Designing a minibinder for a plant glutathione transferase

The target is a glutathione transferase, or possibly one domain of it, from the flowering plant group Pentapetalae.

Target sequence: MVVKVYGLAYVSLKHVLVCLIEKEIEFETVPVDIFKGEHKDPEFLKLQPFGVLPLIQDGDYSLYESRAIIRYYAEKYKS

Starting binder, 77 residues: SPPPPTRAEIVRDAQETIDSIMDGDPQRGKRIIRRYIRRGARRLARLFLRALRAAAEAIGAPPEETDVSDVERELAN

Predicted complex (target, then binder):
């Protein structure tokens, strides 16, 4: 299972990716160019109605907001 | 054989790999990735490489400035 990580601001990118790497979770990134307004494209808004990044997709499950994402994976893979 | 990297090492090295792009010094991140390859931690090295590429994409770095084909070849071998 590969987690899709949709376009991130620099700070949020670092925090989310470091968390996924520490848990050794396979991921791929999906570019979302905020300077071109792609975070407001209708197709992206189907995934995240508020047009907010970062967003992850883990199978059928979607989650947004960097702190929520980090807490989700910390709980799912706690040791 | 070498011990597996600790959680603290992984976090620090992932941060440094991403920061190497933001600092304009991608060779720093590539050196980290090569170190993990040589330790036999190929899964982590692959994840660090994905993070390096993602960081370059996020700041709009030209592909020629973040050429990682040499590290990709090392991971394939």
């Amino acid at each position: 299972m590969v987690v899709k990580v949709y376009g991130l601001a620099y700070v949020s990118l670092k925090h989310v990716l470091v968390c996924l790497i520490e848990k050794e979770i396979e991921f791929e990134t999906v570019p979302v160019d905020i300077f071109k307004g792609e975070h407001k494209d209708p197709e992206f808004l189907k995934l995240q109605p508020f047009g907010v990044l970062p967003l992850i997709q883990d199978g059928d499950y979607s989650l947004y907001e960097s702190r929520a994402i980090i807490r989700y994976y910390a709980e799912k893979y706690k040791s | 054989s070498p011990p597996p990297p600790t959680r603290a090492e992984i976090v620090r090295d992932a941060q440094e790999t991403i920061d190497s792009i933001m600092d304009g010094d991608p060779q720093r991140g590539k050196r980290i990735i090569r170190r993990y390859i040589r330790r036999g931690a190929r899964r982590l090295a692959r994840l660090f490489l994905r993070a390096l590429r993602a960081a370059a994409e996020a700041i709009g770095a030209p592909p020629e400035e973040t050429d990682v084909s040499d590290v990709e070849r090392e991971l394939a071998n």

The site spans the target's L13–K23 helix, its F27–T29 strand and neighbouring loops, which the binder faces with helices 1 and 3. Nothing here is measured in a lab: structures and outcomes alike are computed. Each trial is compared with the baseline, the best design so far, and residues belong to the binder unless marked as the target's.

Trial 1. V11 rests on target V18 and E22, R50 pairs with target E26, and A51 grazes target L17, I21 and F27. Does V11A/R50Q/A51Y leave binding intact? Prediction: No, it is badly impaired. No reliable binding position emerges. Tyrosine may crowd the interface while the other replacements give up packing and charge.

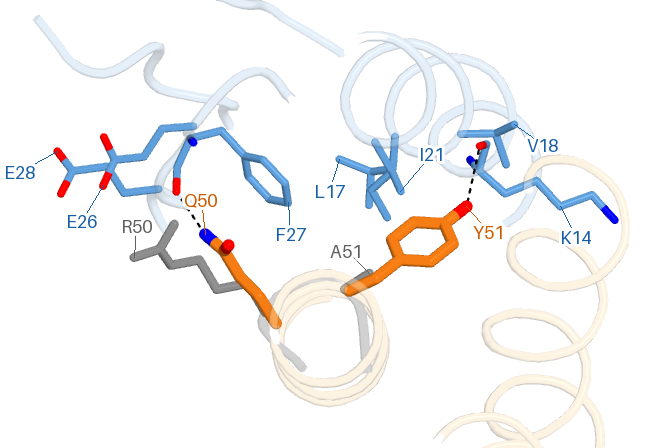
A51Y and R50Q near target L17, I21, E26 and F27, with old side chains gray, new ones orange and target residues blue. Dashes in these pictures mark polar contacts in a single prediction; the text counts only contacts that most of the models share.

Trial 2. A14 touches target V18 and I21, while L44, F48 and A54 meet target E24, I21 and T29 respectively. Is A14W/L44V/F48W/A54L an improvement? Prediction: No, a large regression. The complex becomes uncertain, perhaps because two tryptophans cannot fit around target I21.

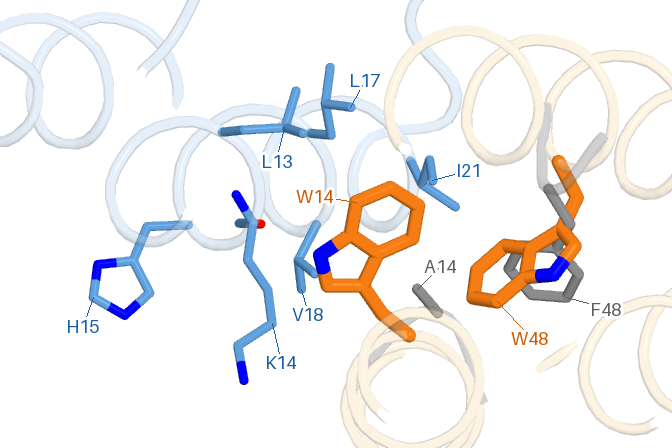
A14W and F48W, laid onto the baseline's pose, near target L17, V18 and I21.

Trial 3. L47 lies across target I21, E24, E26 and F27, close to R50's salt bridge, A51's light contacts and A54 on target T29. Say we make L47Y/R50Y/A51G/A54L: gain, loss or no real change? Prediction: A large loss. No dependable arrangement appears. The tyrosines may be too bulky, and glycine may loosen helix 3.

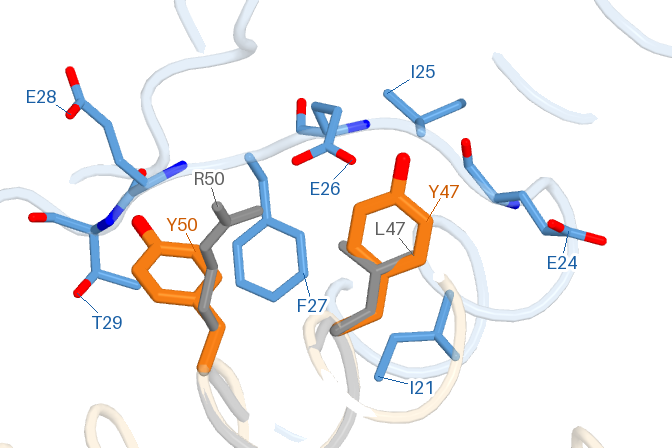
L47Y and R50Y, laid onto the baseline's pose, near target I21, E26 and F27.

Trial 4. L47 and A51 both face target I21 and F27, E57 touches target P31, and A55 has no steady partner. Does L47A/A51I/A55G/E57A send binding up, down or leave it flat? Prediction: Far down. The binder has no convincing placement. Isoleucine at 51 probably cannot replace the packing removed at 47.

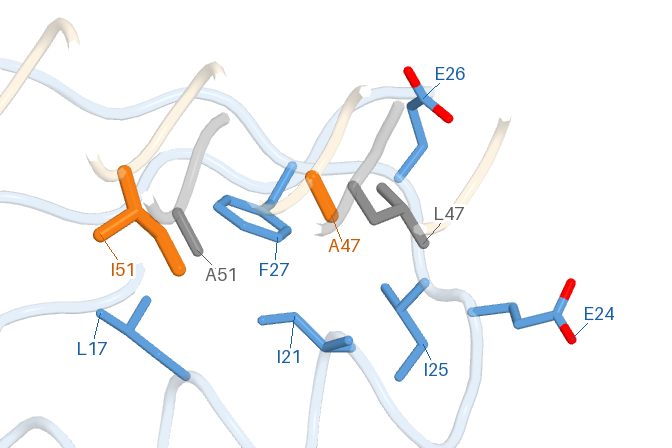
L47A and A51I near target L17, I21 and F27.

Trial 5. I10 and L47 flank target I21, and R43 forms salt bridges with target E24 and E26. Does binding survive I10M/R43L/L47G intact? Prediction: No, it is impaired. The docking is unclear, but the replacements remove a positive charge and a nonpolar side chain that both seem suited to this surface.

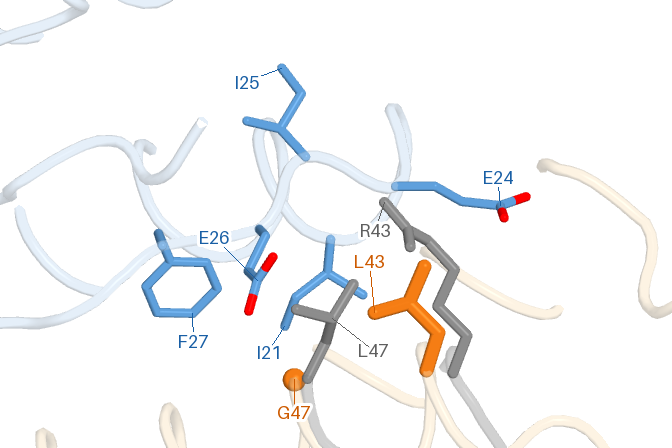
L47G and R43L near target I21, E24 and E26.

Trial 6. I10 contacts target I21, I18 and D19 engage target K14, and E57 meets target P31. Does I10F/I18L/D19L/E57W improve binding? Prediction: No, it is much worse. Without a trustworthy complex the cause is open, though leucine cannot reproduce D19's salt bridge.

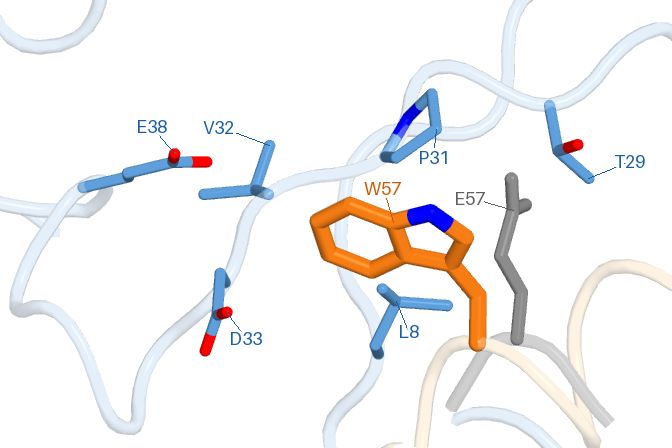
E57W near target L8, T29 and P31.

Trial 7. Q15 leans on target V18, while R46, L47 and R50 gather around target E26. Suppose we introduce Q15M/R46L/L47Y/R50N: gain, loss or no change? Prediction: Loss. M15 adds contact with target K14, and Y47 trades target F27 for I25. All three salt bridges to target E26 disappear, including that of the unchanged R43, which likely outweighs any new packing.

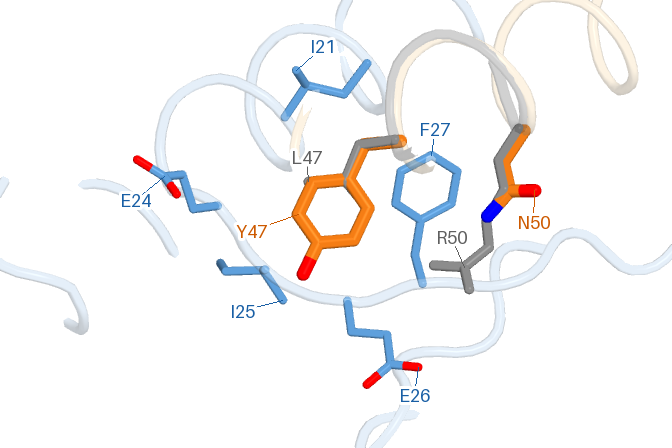
L47Y and R50N near target I25, E26 and F27.

Trial 8. V11 contacts target V18 and E22, while I18, A54 and E57 touch target K14, T29 and P31 respectively. Up, down or flat for V11L/I18V/A54N/E57T? Prediction: Up, and this becomes the baseline. N54 hydrogen-bonds to target T29 and the backbone of target G7 and A9, and joins T57 and A58 against target L8. L11 keeps target E22, and V18 keeps target K14. Asparagine's amide can donate and accept hydrogen bonds, so it plausibly anchors this loop, though it is not tested alone.

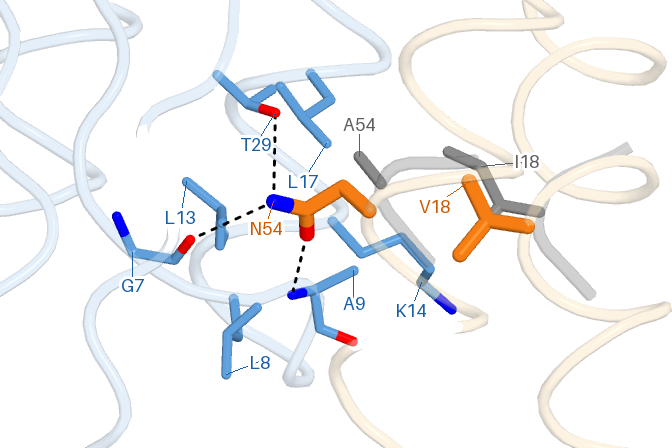
A54N and I18V near target G7, L8, A9, K14 and T29.

Trial 9. I10 now touches target I21 and E22, and M22 touches target A9. Does I10K/M22E preserve binding? Prediction: Yes, and improves it, so both replacements are kept. K10 forms a salt bridge with target E24 and a hydrogen bond to the backbone of target E22. Binder E22 pairs with target K14. Matching the nearby charges seems worth more here than nonpolar contact.

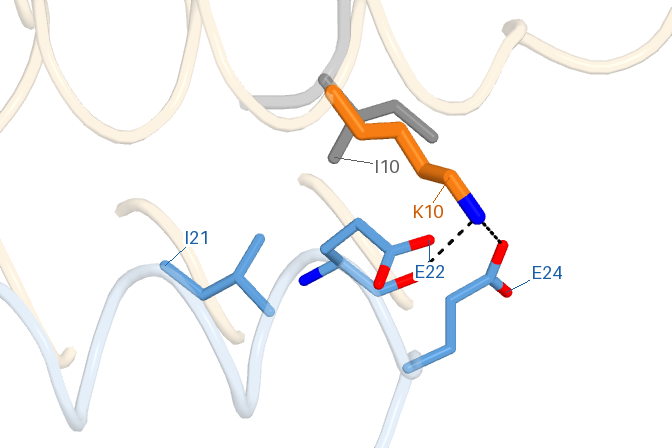
I10K near target I21, E22 and E24.

Trial 10. F48 sits against target I21, while I37 in helix 2 and A41 in a loop make no lasting contact. Is I37L/A41R/F48H a step forward? Prediction: Yes, an improvement, and all three enter the baseline. R41 reaches target E24, H48 retains target I21, and L47 also meets target I25. L37 remains out of contact. The added salt bridge is a likely contributor.

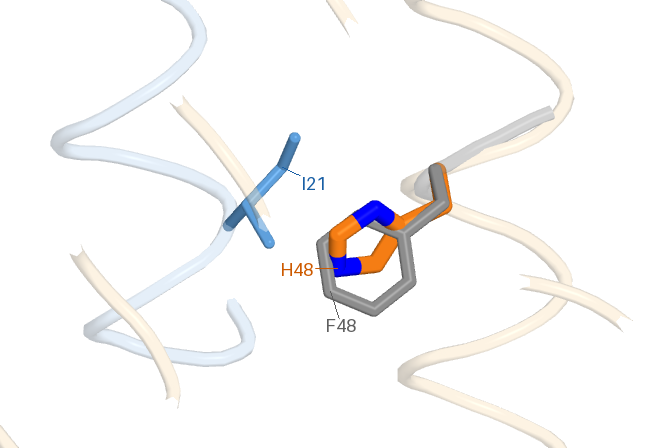
F48H beside target I21.

Trial 11. R41 pairs with target E24, and N54 bonds to target G7, A9 and T29. Say we engineer in R41N/N54A: gain, loss or neither? Prediction: A large loss. N41 has no steady partner, A54 merely rests on target T29, and T57 leaves target L8. Polar anchors vanish at both ends of helix 3, and either could be responsible.

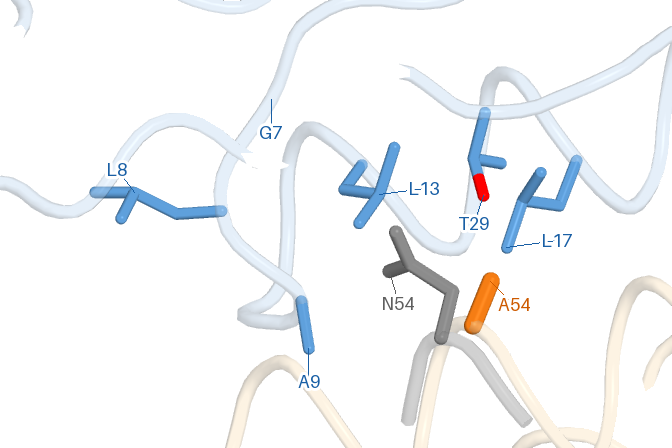
N54A near target G7, A9 and T29.

Trial 12. L47 covers target I21 and E24–F27, N54 and T57 hold the loop around target L8, and D70 has no regular contact. Up, down or flat with L47Q/N54A/T57E/D70E? Prediction: Sharply down. Q47 bonds to the backbone of target L20 and I25 but packs less widely. A54 loses the hydrogen bonds, E57 only brushes target P31, and E70 stays uninvolved. The new bonds apparently cannot offset these losses.

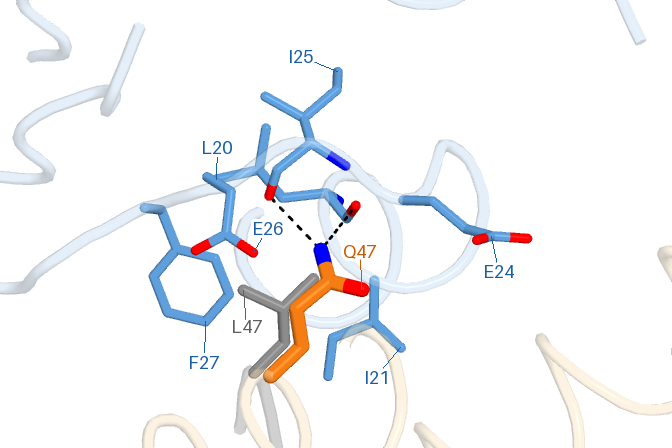
L47Q near target L20, I21 and I25.

Trial 13. L11 lies on target E22, and A51 skims target L17, I21 and F27. Does L11K/A51V leave binding intact? Prediction: No, it weakens it. V51 packs against target L17 and F27, but K11 hardly reaches target E22 and forms no salt bridge. Binder E22 loses target K14, and L44 loses target I21, suggesting that the binder shifts.

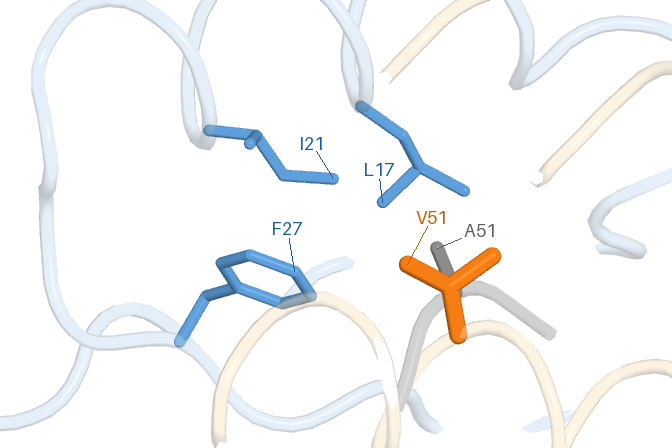
A51V near target L17, I21 and F27.

Trial 14. R43 touches target E24 and pairs with target E26, beside L47's broad contact. Does R43K/L47V represent an improvement? Prediction: No, a major regression. K43 bonds to the backbone of target E24 but loses the salt bridge, V47 reaches only target I21 and E24, and N54 loses its bond to target G7. Similar chemistry may not suffice when the side chains are shorter.

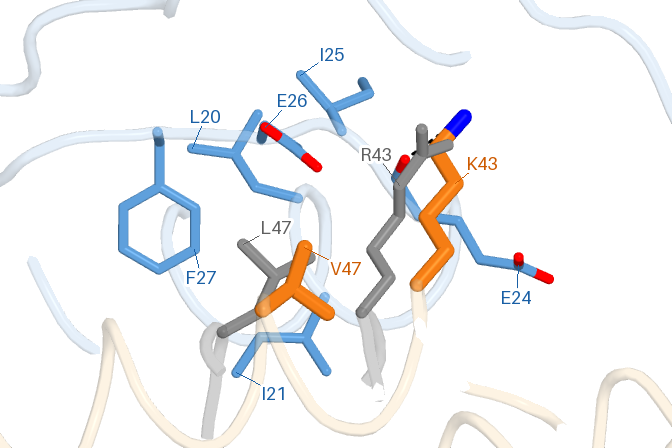
L47V and R43K near target I21, E24, E26 and F27.

Trial 15. A14 nestles against target V18 and I21, and L47 meets target I21 too. What does A14P/L47I bring: gain, loss or no change? Prediction: A heavy loss. No credible complex forms. Proline may distort helix 1, and isoleucine branches closer to the backbone than leucine, which could alter the fit.

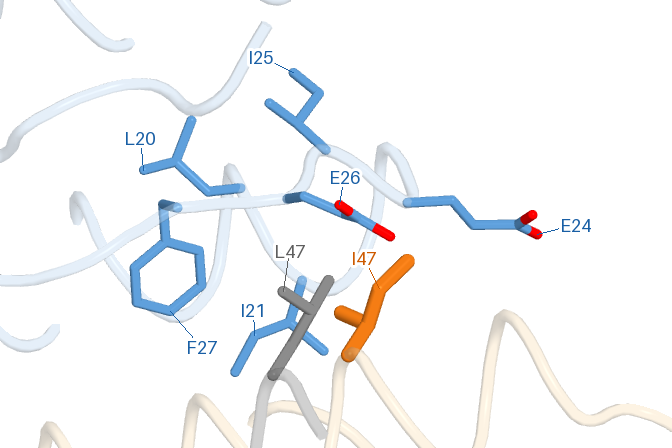
L47I near target I21, I25 and F27.

Trial 16. K10 and R41 pair with target E24, L11 touches target E22, and N54 bonds to target G7, A9 and T29. Is binding up, down or flat after K10I/L11V/R41S/N54A? Prediction: Far down. I10 and V11 pack on target E22, and binder V18 and E22 pick up target Y10. However, both salt bridges to target E24, one to target K14 and N54's hydrogen bonds are gone, probably too much to make up.

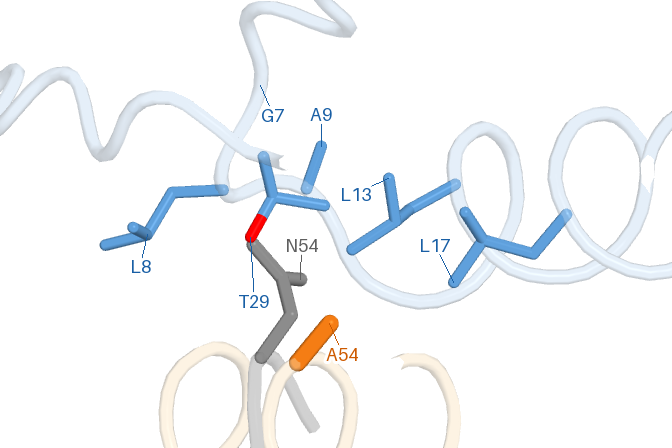
N54A near target G7, L8, A9 and T29.

Trial 17. L47 spans target I21 and E24–F27, A58 lies against target L8–Y10, and P62 and A76 lack steady contacts. Does binding hold up under L47R/A58E/P62S/A76V? Prediction: No, it is severely impaired. R47 pairs with target E26, and both R47 and E58 bond to target backbone, while S62 and V76 stay uninvolved. Yet R47 leaves target I21 and N54 loses its bond to target T29. Those losses, or the cost of stripping water from new charges, may explain the result.

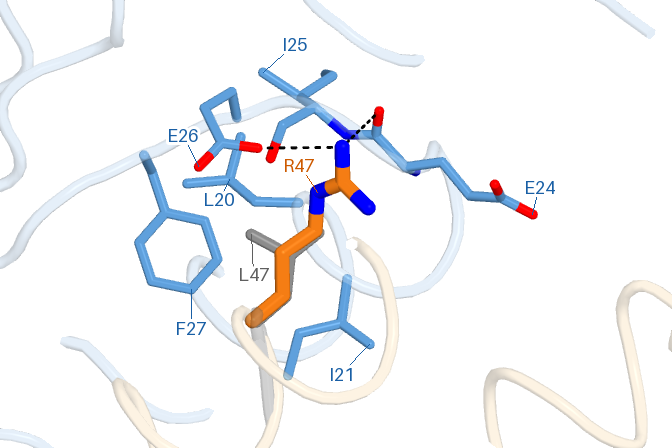
L47R near target I21, E24, I25 and E26.

The best design is that of trial 10, combining V11L/I18V/A54N/E57T, I10K/M22E and I37L/A41R/F48H. It is predicted to bind far better than the start, with a confidently modelled interface.

Final sequence: SPPPPTRAEKLRDAQETVDSIEDGDPQRGKRIIRRYLRRGRRRLARLHLRALRNAATAIGAPPEETDVSDVERELAN

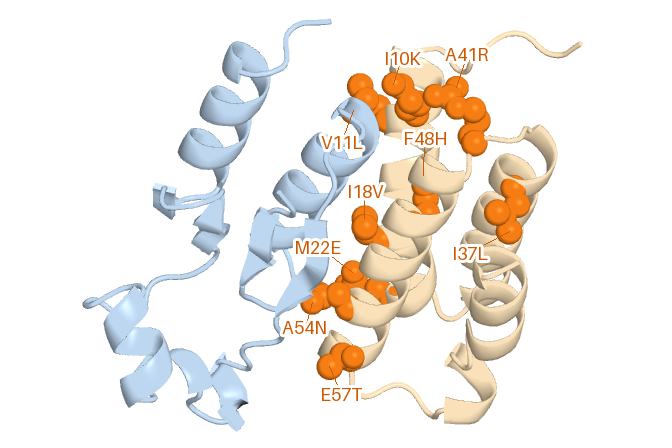
The final complex, with the target pale blue, the binder pale orange and side chains that differ from the start as orange spheres.

The predictions favor a closely fitted core around target I21, made by A14, L44, L47 and H48. Every variant replacing L47 fares worse, as does every one replacing A14 or A51, though these replacements always come with others.

Around that core, they favor complementary charges: R7 for target E22, K10 and R41 for target E24, R43, R46 and R50 for target E26, and D19 and E22 for target K14. At target G7–A9 and T29 they favor asparagine at 54 for hydrogen bonding, with compact T57 and A58 alongside.

They argue against added bulk in the core, proline or glycine in the binding helices, and giving up salt bridges or N54. New contacts appear to help only when the existing anchors survive.